Tuning a nanobody against a bacterial Rrf2 family regulator

The most distinctive residue at this site is a phenylalanine on one of the target's helices, where its ring meets the nanobody's CDR2. The target is a bacterial transcriptional regulator of the Rrf2 family, possibly just one domain of it, and the binder is a 114-residue VHH. All the structures here, and every gain, loss or tie, are computed estimates rather than measurements.

Target sequence: MFTKSCDYGILATFYIANNSNEKKYVGLKEIADATSIPPHFLSKVLSILVKNKILSSTKGLNGGFKLKRNATKINMLDIIKAIDGTDIFDNCLLGLKECSDENPCLIHDHYKIIKEDFINLLSKETLQVLIEHLKNRENKN

Starting nanobody: QVQLQESGGGLVQAGGSLRLSCAASGSISRNPAMGWYRQAPGKQREFVAISDGEEIDYAGSVKGRFTISRDNAKNTVYLQMNSLEPEDTAVYYCNVSEPYKKYWGQGTQVTVSA

A model of the two together, with the target as the first chain:
Amino acid sequence: MFTKSCDYGILATFYIANNSNEKKYVGLKEIADATSIPPHFLSKVLSILVKNKILSSTKGLNGGFKLKRNATKINMLDIIKAIDGTDIFDNCLLGLKECSDENPCLIHDHYKIIKEDFINLLSKETLQVLIEHLKNRENKN
Amino acid sequence: QVQLQESGGGLVQAGGSLRLSCAASGSISRNPAMGWYRQAPGKQREFVAISDGEEIDYAGSVKGRFTISRDNAKNTVYLQMNSLEPEDTAVYYCNVSEPYKKYWGQGTQVTVSA
Repeated sequence: MFTKSCDYGILATFYIANNSNEKKYVGLKEIADATSIPPHFLSKVLSILVKNKILSSTKGLNGGFKLKRNATKINMLDIIKAIDGTDIFDNCLLGLKECSDENPCLIHDHYKIIKEDFINLLSKETLQVLIEHLKNRENKN
Repeated sequence: QVQLQESGGGLVQAGGSLRLSCAASGSISRNPAMGWYRQAPGKQREFVAISDGEEIDYAGSVKGRFTISRDNAKNTVYLQMNSLEPEDTAVYYCNVSEPYKKYWGQGTQVTVSA
């Protein structure tokens, strides 16, 4: 469903959220080493996330990346839209270019309901919720 | 366990060509990033080329001369090396990357004589 770049973006942003704060940036090498994302693709994805105001960056010796906004204000949908755009939410499941609310394909109305529920799920899953969920699983183990 | 089988290295004169291949086997993701690094004697390992199946990138020193390709059905990555120069002499390592895991081959020697 989503591109490799989107997968990298989600993974990297989660790492950054969990390892940065107001005064601490996380560098490219640290992210790449921890996530095993190839550094050359990671740098491209991080640049996109900075451009779309999900991350902020600074140059120099102690430079790197941190969240541009609080983890409670960034959800999965924000990251997906920044990297993959909205085409996956607007396109027909069957790939019919003429499929629309006004000219529906066979499954359009049912798929629209599922798609709306999926979008709603992604909008509710903030970085903060994901971080807290991970901490709860670690504690129970 | 993931195993990487590299082949295709050897001795070639400057201006010549070689094709490297690396087959990955074992428990890996369906579509990992696959690529090539190299290490000349007394130097650090350096990036050569990589493909994640959607994007390709090359080191500047090999762009235009080397071509990476892959056969996803065989989990195999290839490096076509053209217009080889003595400075390309190195051990070439296959790399396979997936979330939180990296795998390296044992390397294959490429030697380019003047």

Numbering runs sequentially along each chain, with no antibody scheme applied. That phenylalanine is Phe41, and at the start the binder's Ile50, Asp52 and Glu55 all rest against it. CDR2 also reaches the target's Thr3, Lys4 and Tyr8, while CDR3 lies across Leu11 and the stretch from Ala34 to Ser36. Each round is compared with the parent, meaning the best design so far.

Round 1 changes the binder's Asp52 to Arg. This CDR2 aspartate sits against the target's Lys4, Tyr8 and Phe41 and hydrogen bonds to Tyr8. If the binder takes on this substitution, its engagement with the target will likely be severely impaired. No reliable pose emerges, but a long, positive side chain beside Lys4 plausibly suits the spot much less than a short acid does.

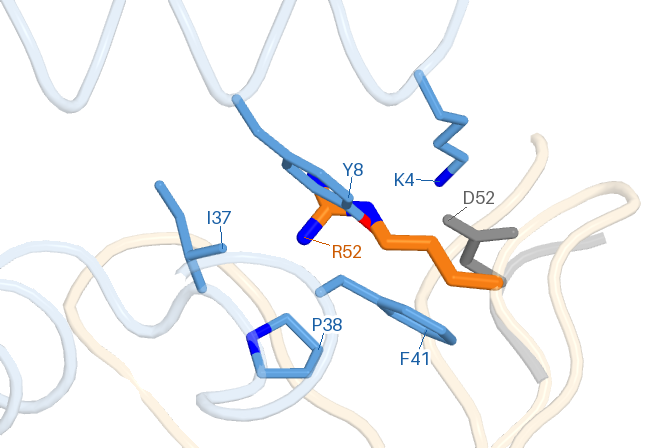
Asp52 to Arg, laid onto the parent's pose near target Lys4, Tyr8 and Phe41, with the old side chain gray, the new one orange and target residues blue. In every panel, a dashed line is a polar contact in that particular model; the text goes by what most predictions agree on, which may be fewer bonds.

Round 2 takes Tyr100 to Leu in CDR3. The tyrosine contacts the target's Leu11, Ala34 and Thr35, and its backbone hydrogen bonds to that of Thr35. The predicted effect is unfavorable for binding. The variant cannot be placed with confidence; leucine is hydrophobic but may cover too little of this patch.

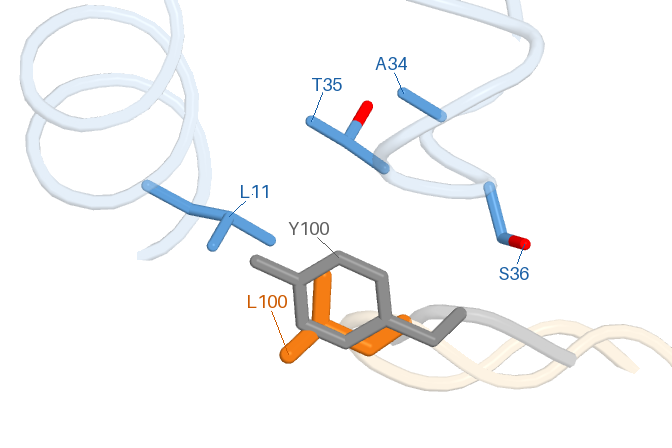
Tyr100 to Leu, with target Leu11, Ala34, Thr35 and Ser36.

Round 3 tries Asp52 to Val, replacing the acid that bonds to the target's Tyr8 and lies beside Lys4 and Phe41. Here the model expects binding to fall. The pose is again uncertain. Valine is close to aspartate in size, so the missing charge and hydrogen bond are a likelier explanation than bulk.

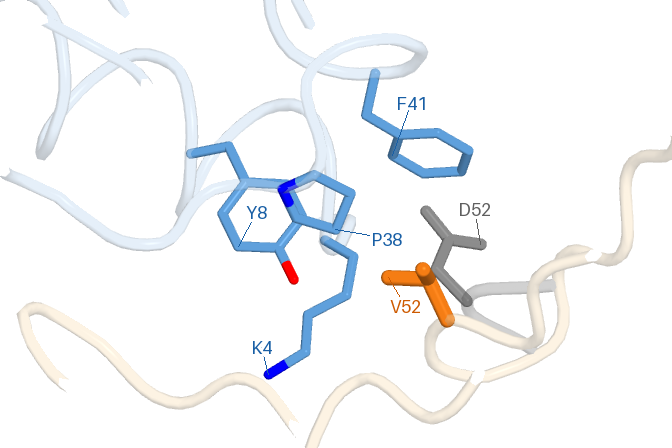
Asp52 to Val, with target Lys4, Tyr8, Pro38 and Phe41.

Round 4 combines Ile56 to Glu in CDR2 with Glu98 to Tyr in CDR3. Ile56 only grazes the target's Phe41, and Glu98 only grazes Thr35 and Ser36. By the model's reckoning, this variant is a much weaker binder than the parent. It has no dependable pose, and such faint original contacts do not tell us which substitution is responsible.

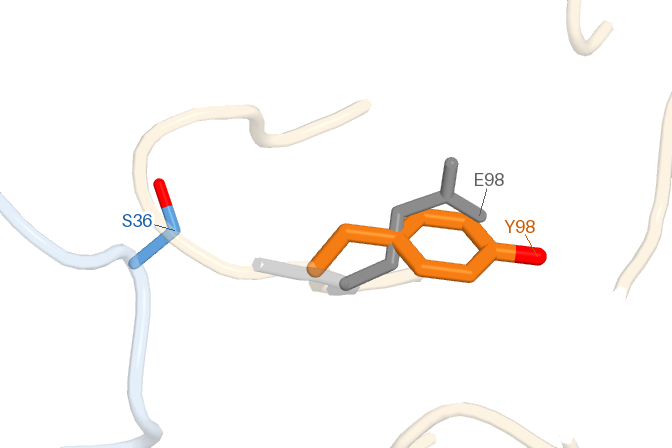
Glu98 to Tyr, overlaid on the parent's pose beside target Ser36.

Round 5 changes Pro32 to Lys in CDR1, where the proline makes glancing contact with the target's Lys4. There is reason to expect that this makes binding weaker. With no trustworthy pose, I can only suggest that the proline helps shape the loop, or that a positive charge is unwelcome near Lys4.

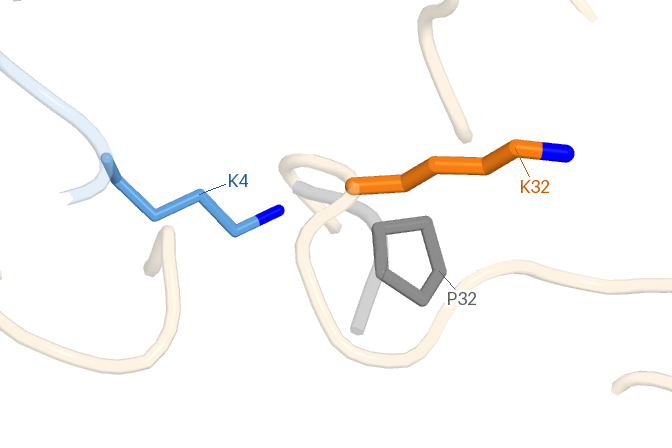
Pro32 to Lys, overlaid on the parent's pose beside target Lys4.

Round 6 takes Tyr100 to Trp, replacing the ring that lies on the target's Leu11, Ala34 and Thr35. This substitution is predicted to be beneficial for binding. Tryptophan keeps those contacts and the backbone bond to Thr35, and also reaches Phe14 and Tyr15. Its larger ring system probably buries more of this hydrophobic helix face. The variant becomes the parent.

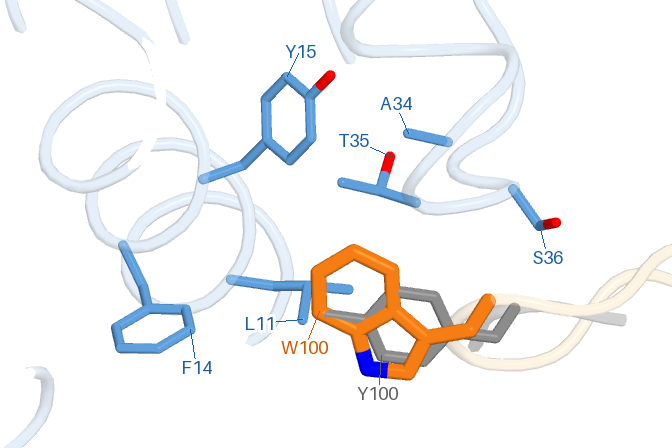
Tyr100 to Trp, with target Leu11, Phe14, Tyr15, Ala34 and Thr35.

Round 7 tests Glu98 to Thr, at the CDR3 position that skims the target's Thr35 and Ser36. With threonine here, engagement will likely be badly impaired. No convincing pose is found, and the glutamate's sparse contacts do not explain so large a drop.

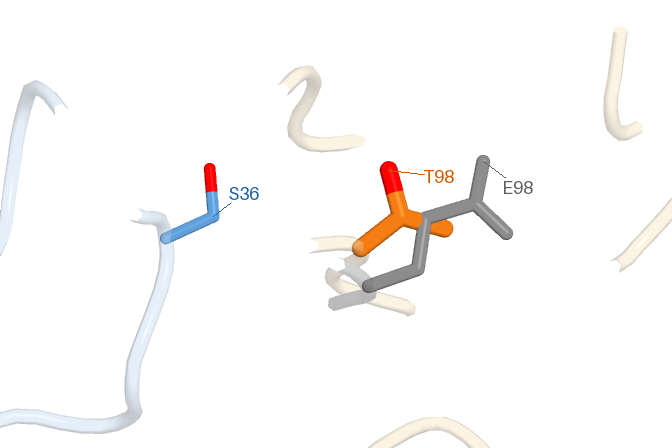
Glu98 to Thr, overlaid on the parent's pose beside target Ser36.

Round 8 changes Asp57 to Ala in CDR2. The aspartate sits at the fringe of the target's His40 and Phe41, hardly touching either. The computed effect is favorable for binding. Alanine settles against Phe41, and a methyl group is probably a better neighbor for that ring than a carboxylate, which prefers to stay in water. The new parent carries both Trp100 and Ala57.

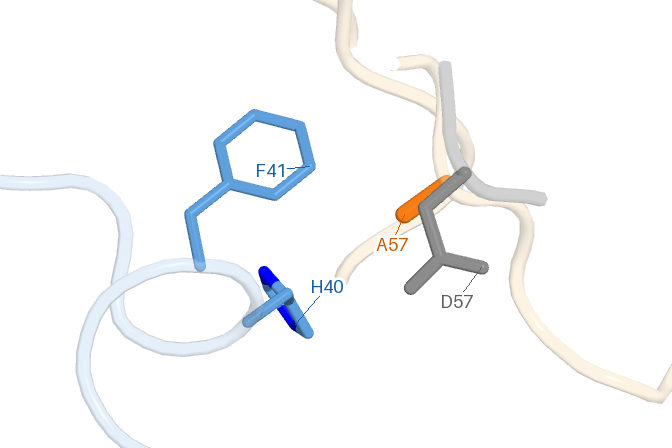
Asp57 to Ala, with target His40 and Phe41.

Round 9 takes Trp100 back to Tyr. The tryptophan spans the target's Leu11, Phe14, Tyr15, Ala34 and Thr35. For this reversal, the model expects binding to fall. Tyrosine keeps the backbone bond but no longer reaches Phe14 or Tyr15. The binder's Ser97 also loses contact with target Ser36, and its Lys102 loses a salt bridge to target Asp33. The larger ring appears to matter with Ala57 present too.

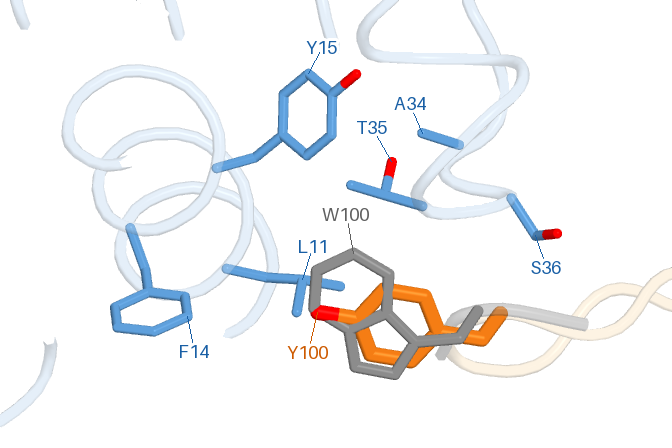
Trp100 to Tyr, with target Leu11, Phe14, Tyr15, Ala34 and Thr35.

Round 10 pairs Asp52 to Tyr with Lys102 to Glu. Asp52 bonds to the target's Tyr8 and touches Lys4 and Phe41, while Lys102, in CDR3, pairs with Asp33 and rests on Ser36. The variant is modelled as a far weaker binder than the parent and has no reliable pose. Tyrosine could crowd the space by Tyr8, and glutamate could repel Asp33, but the two effects cannot be separated.

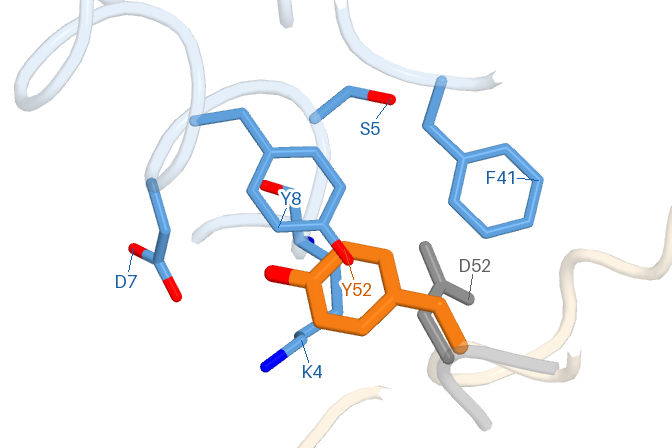
Asp52 to Tyr, overlaid on the parent's pose near target Lys4, Ser5, Asp7, Tyr8 and Phe41.

Round 11 changes Trp100 to Leu, replacing the ring that covers the target's Leu11, Phe14, Tyr15, Ala34 and Thr35. There is reason to expect much weaker binding. Leucine retains the backbone bond to Thr35 but packs only against Leu11. Elsewhere, the binder's Asp52 stops packing against Tyr8 and its Pro99 leaves Leu11. The predicted order here is Trp, then Tyr, then Leu, which tracks how much of the patch each covers.

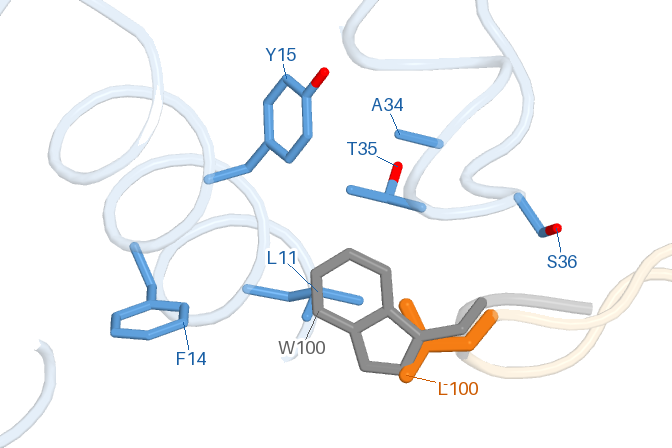
Trp100 to Leu, with target Leu11, Phe14, Tyr15, Ala34 and Thr35.

Round 12 tries Glu98 to Val, again where the binder just brushes the target's Thr35 and Ser36. Applied to this binder, the substitution is predicted to be about neutral, and the parent stays. Valine touches the same residues just as lightly. The salt bridge from Lys102 to target Asp33 disappears, which suggests it is dispensable. The contacts do not explain why valine is tolerated when the similarly shaped threonine was not.

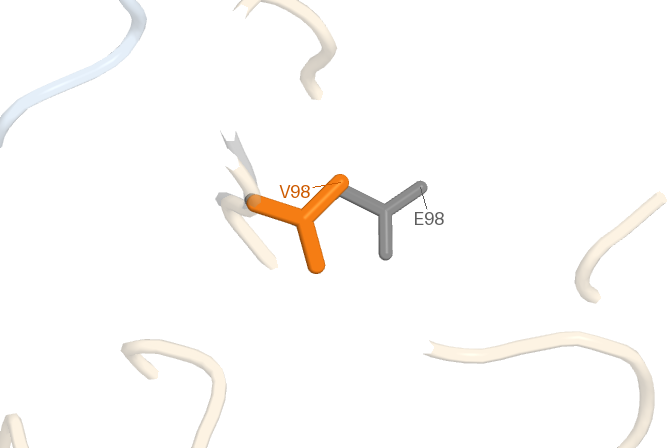
Glu98 to Val, with no target residue close enough to be drawn.

Round 13 combines Ser51 to Asn with Glu54 to Lys, both in CDR2. Ser51 is in marginal contact with the target's Phe41; Glu54 lies against Thr3 and Lys4 and hydrogen bonds to the Lys4 backbone. If the binder takes on both, its engagement will likely be greatly impaired. The pose is unresolved. Reversing a charge beside Lys4 is a natural suspect, though the asparagine may contribute as well.

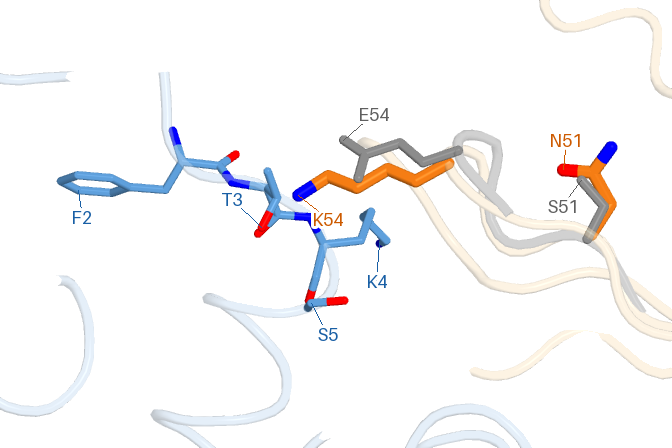
Glu54 to Lys and Ser51 to Asn, overlaid on the parent's pose near target Phe2, Thr3, Lys4 and Ser5.

Round 14 makes Ile50 to Leu and Ala57 to Leu. Both CDR2 residues contact the target's Phe41, and Ile50 also meets Pro38. The predicted effect is strongly unfavorable, with no credible pose. Both positions stay hydrophobic, so shape is the likely issue, whether from the altered branching at 50, the added bulk at 57, or both.

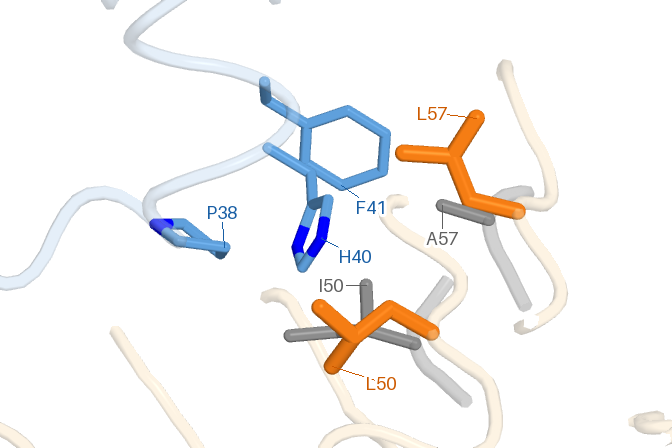
Ile50 to Leu and Ala57 to Leu, with target Pro38, His40 and Phe41.

Round 15 pairs Glu98 to Asp with Lys102 to Glu. Glu98 skims the target's Thr35 and Ser36, and Lys102 contacts Ser36 and forms the salt bridge to Asp33. The model expects binding to fall sharply. Asp98 remains peripheral, while Glu102 makes a backbone hydrogen bond to Ser36 and has no salt bridge. The binder also loses the packing of Asp52 on Tyr8 and of Ser97 on Ser36. Since losing the bridge was tolerated in round 12, repulsion from Asp33 or the change at 98 seems a likelier cause.

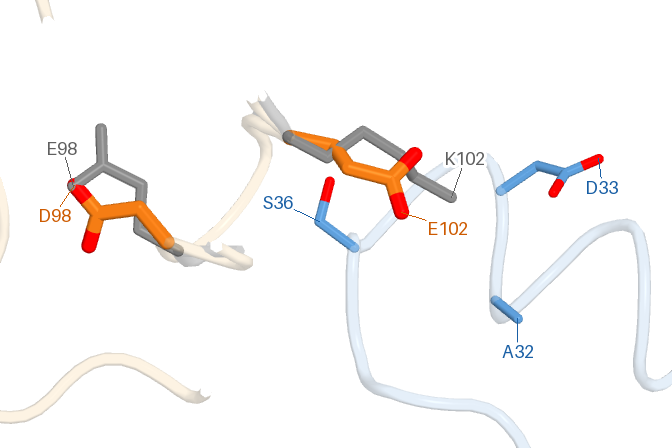
Lys102 to Glu and Glu98 to Asp, with target Ala32, Asp33 and Ser36.

Round 16 changes Ser97 to Val in CDR3, where the serine rests against the target's Ser36. By the model's reckoning, this variant is a weaker binder than the parent. Valine still meets Ser36, but the binder's Ala33 comes away from target Pro38. The branched side chain may nudge the loops apart without reaching any new surface.

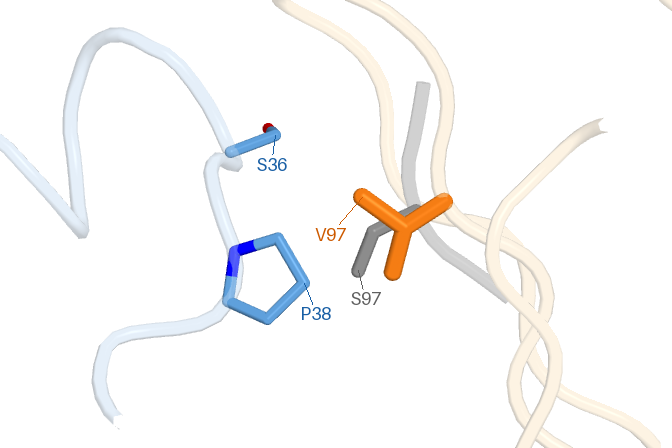
Ser97 to Val, with target Ser36 and Pro38.

Round 17 combines Glu55 to Asp with Ser97 to Tyr. Glu55, in CDR2, lies on the target's Phe41, and Ser97 on Ser36. There is reason to expect that the pair makes binding stronger. Asp55 stays on Phe41, while Tyr97 extends along Ser36, Ile37 and Pro38. The binder's Ile50 picks up His40 and its Glu98 gains a backbone hydrogen bond to Ser36, although Pro99 leaves Leu11. The tyrosine's reach along the loop is an appealing explanation, but neither substitution is tested alone. Both are kept.

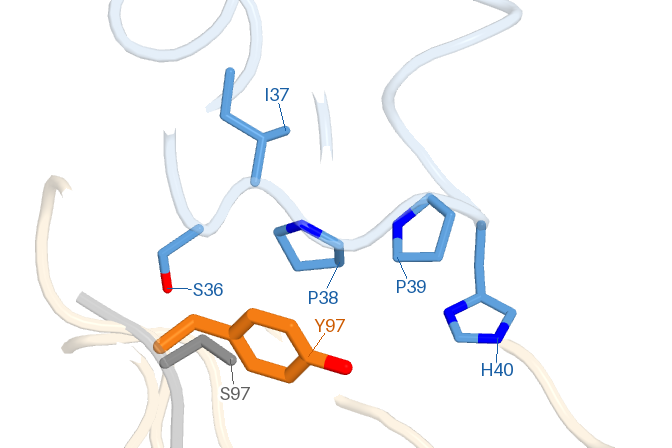
Ser97 to Tyr, with target Ser36, Ile37, Pro38, Pro39 and His40.

That variant is the best design overall, carrying Glu55 to Asp, Asp57 to Ala, Ser97 to Tyr and Tyr100 to Trp. It is predicted to bind far better than the starting nanobody, though confidence in its modelled interface is only moderate.

Final nanobody: QVQLQESGGGLVQAGGSLRLSCAASGSISRNPAMGWYRQAPGKQREFVAISDGEDIAYAGSVKGRFTISRDNAKNTVYLQMNSLEPEDTAVYYCNVYEPWKKYWGQGTQVTVSA

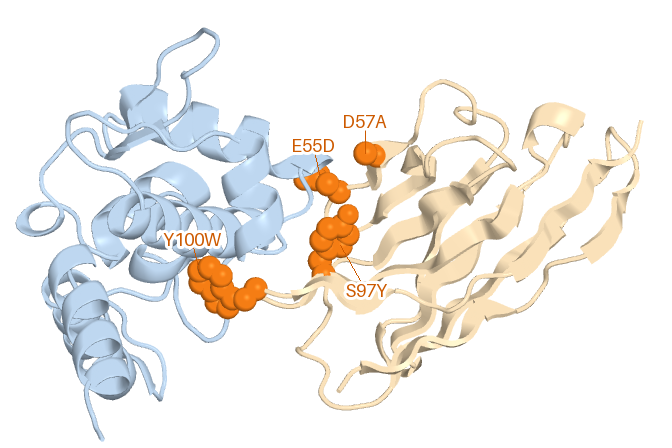
The whole final complex, with the target pale blue, the binder pale orange and the side chains that differ from the start as orange spheres.

For this target, the predictions most clearly favor a large aromatic at binder position 100, with tryptophan covering the target's Leu11, Phe14 and Tyr15 while its backbone bonds to Thr35. They also favor a short acid at 52, next to the target's Lys4 and bonded to Tyr8. Glu54 belongs to the same polar patch and looks worth keeping. Around the target's Pro38, His40 and Phe41, the favored arrangement is the binder's Phe47 and Ile50 with a small, uncharged residue at 57, although Ala57's own contact with Phe41 is not evident in the final model. Tyr97 along the target's Ser36 to Pro38 loop is favored together with Asp55, and the binder's Glu98 and Lys101 hold Ser36 through backbone hydrogen bonds.

The predictions argue against shrinking the ring at 100, replacing Asp52, putting valine at 97 or bringing positive charge near the target's Lys4. Less certainly, since these only appear in pairs of substitutions, they discourage an acid at 102 near the target's Asp33 and leucines at 50 and 57. They also call for care at lightly contacting positions such as Pro32 and Glu98, where a substitution can cost more predicted binding than the contacts would suggest.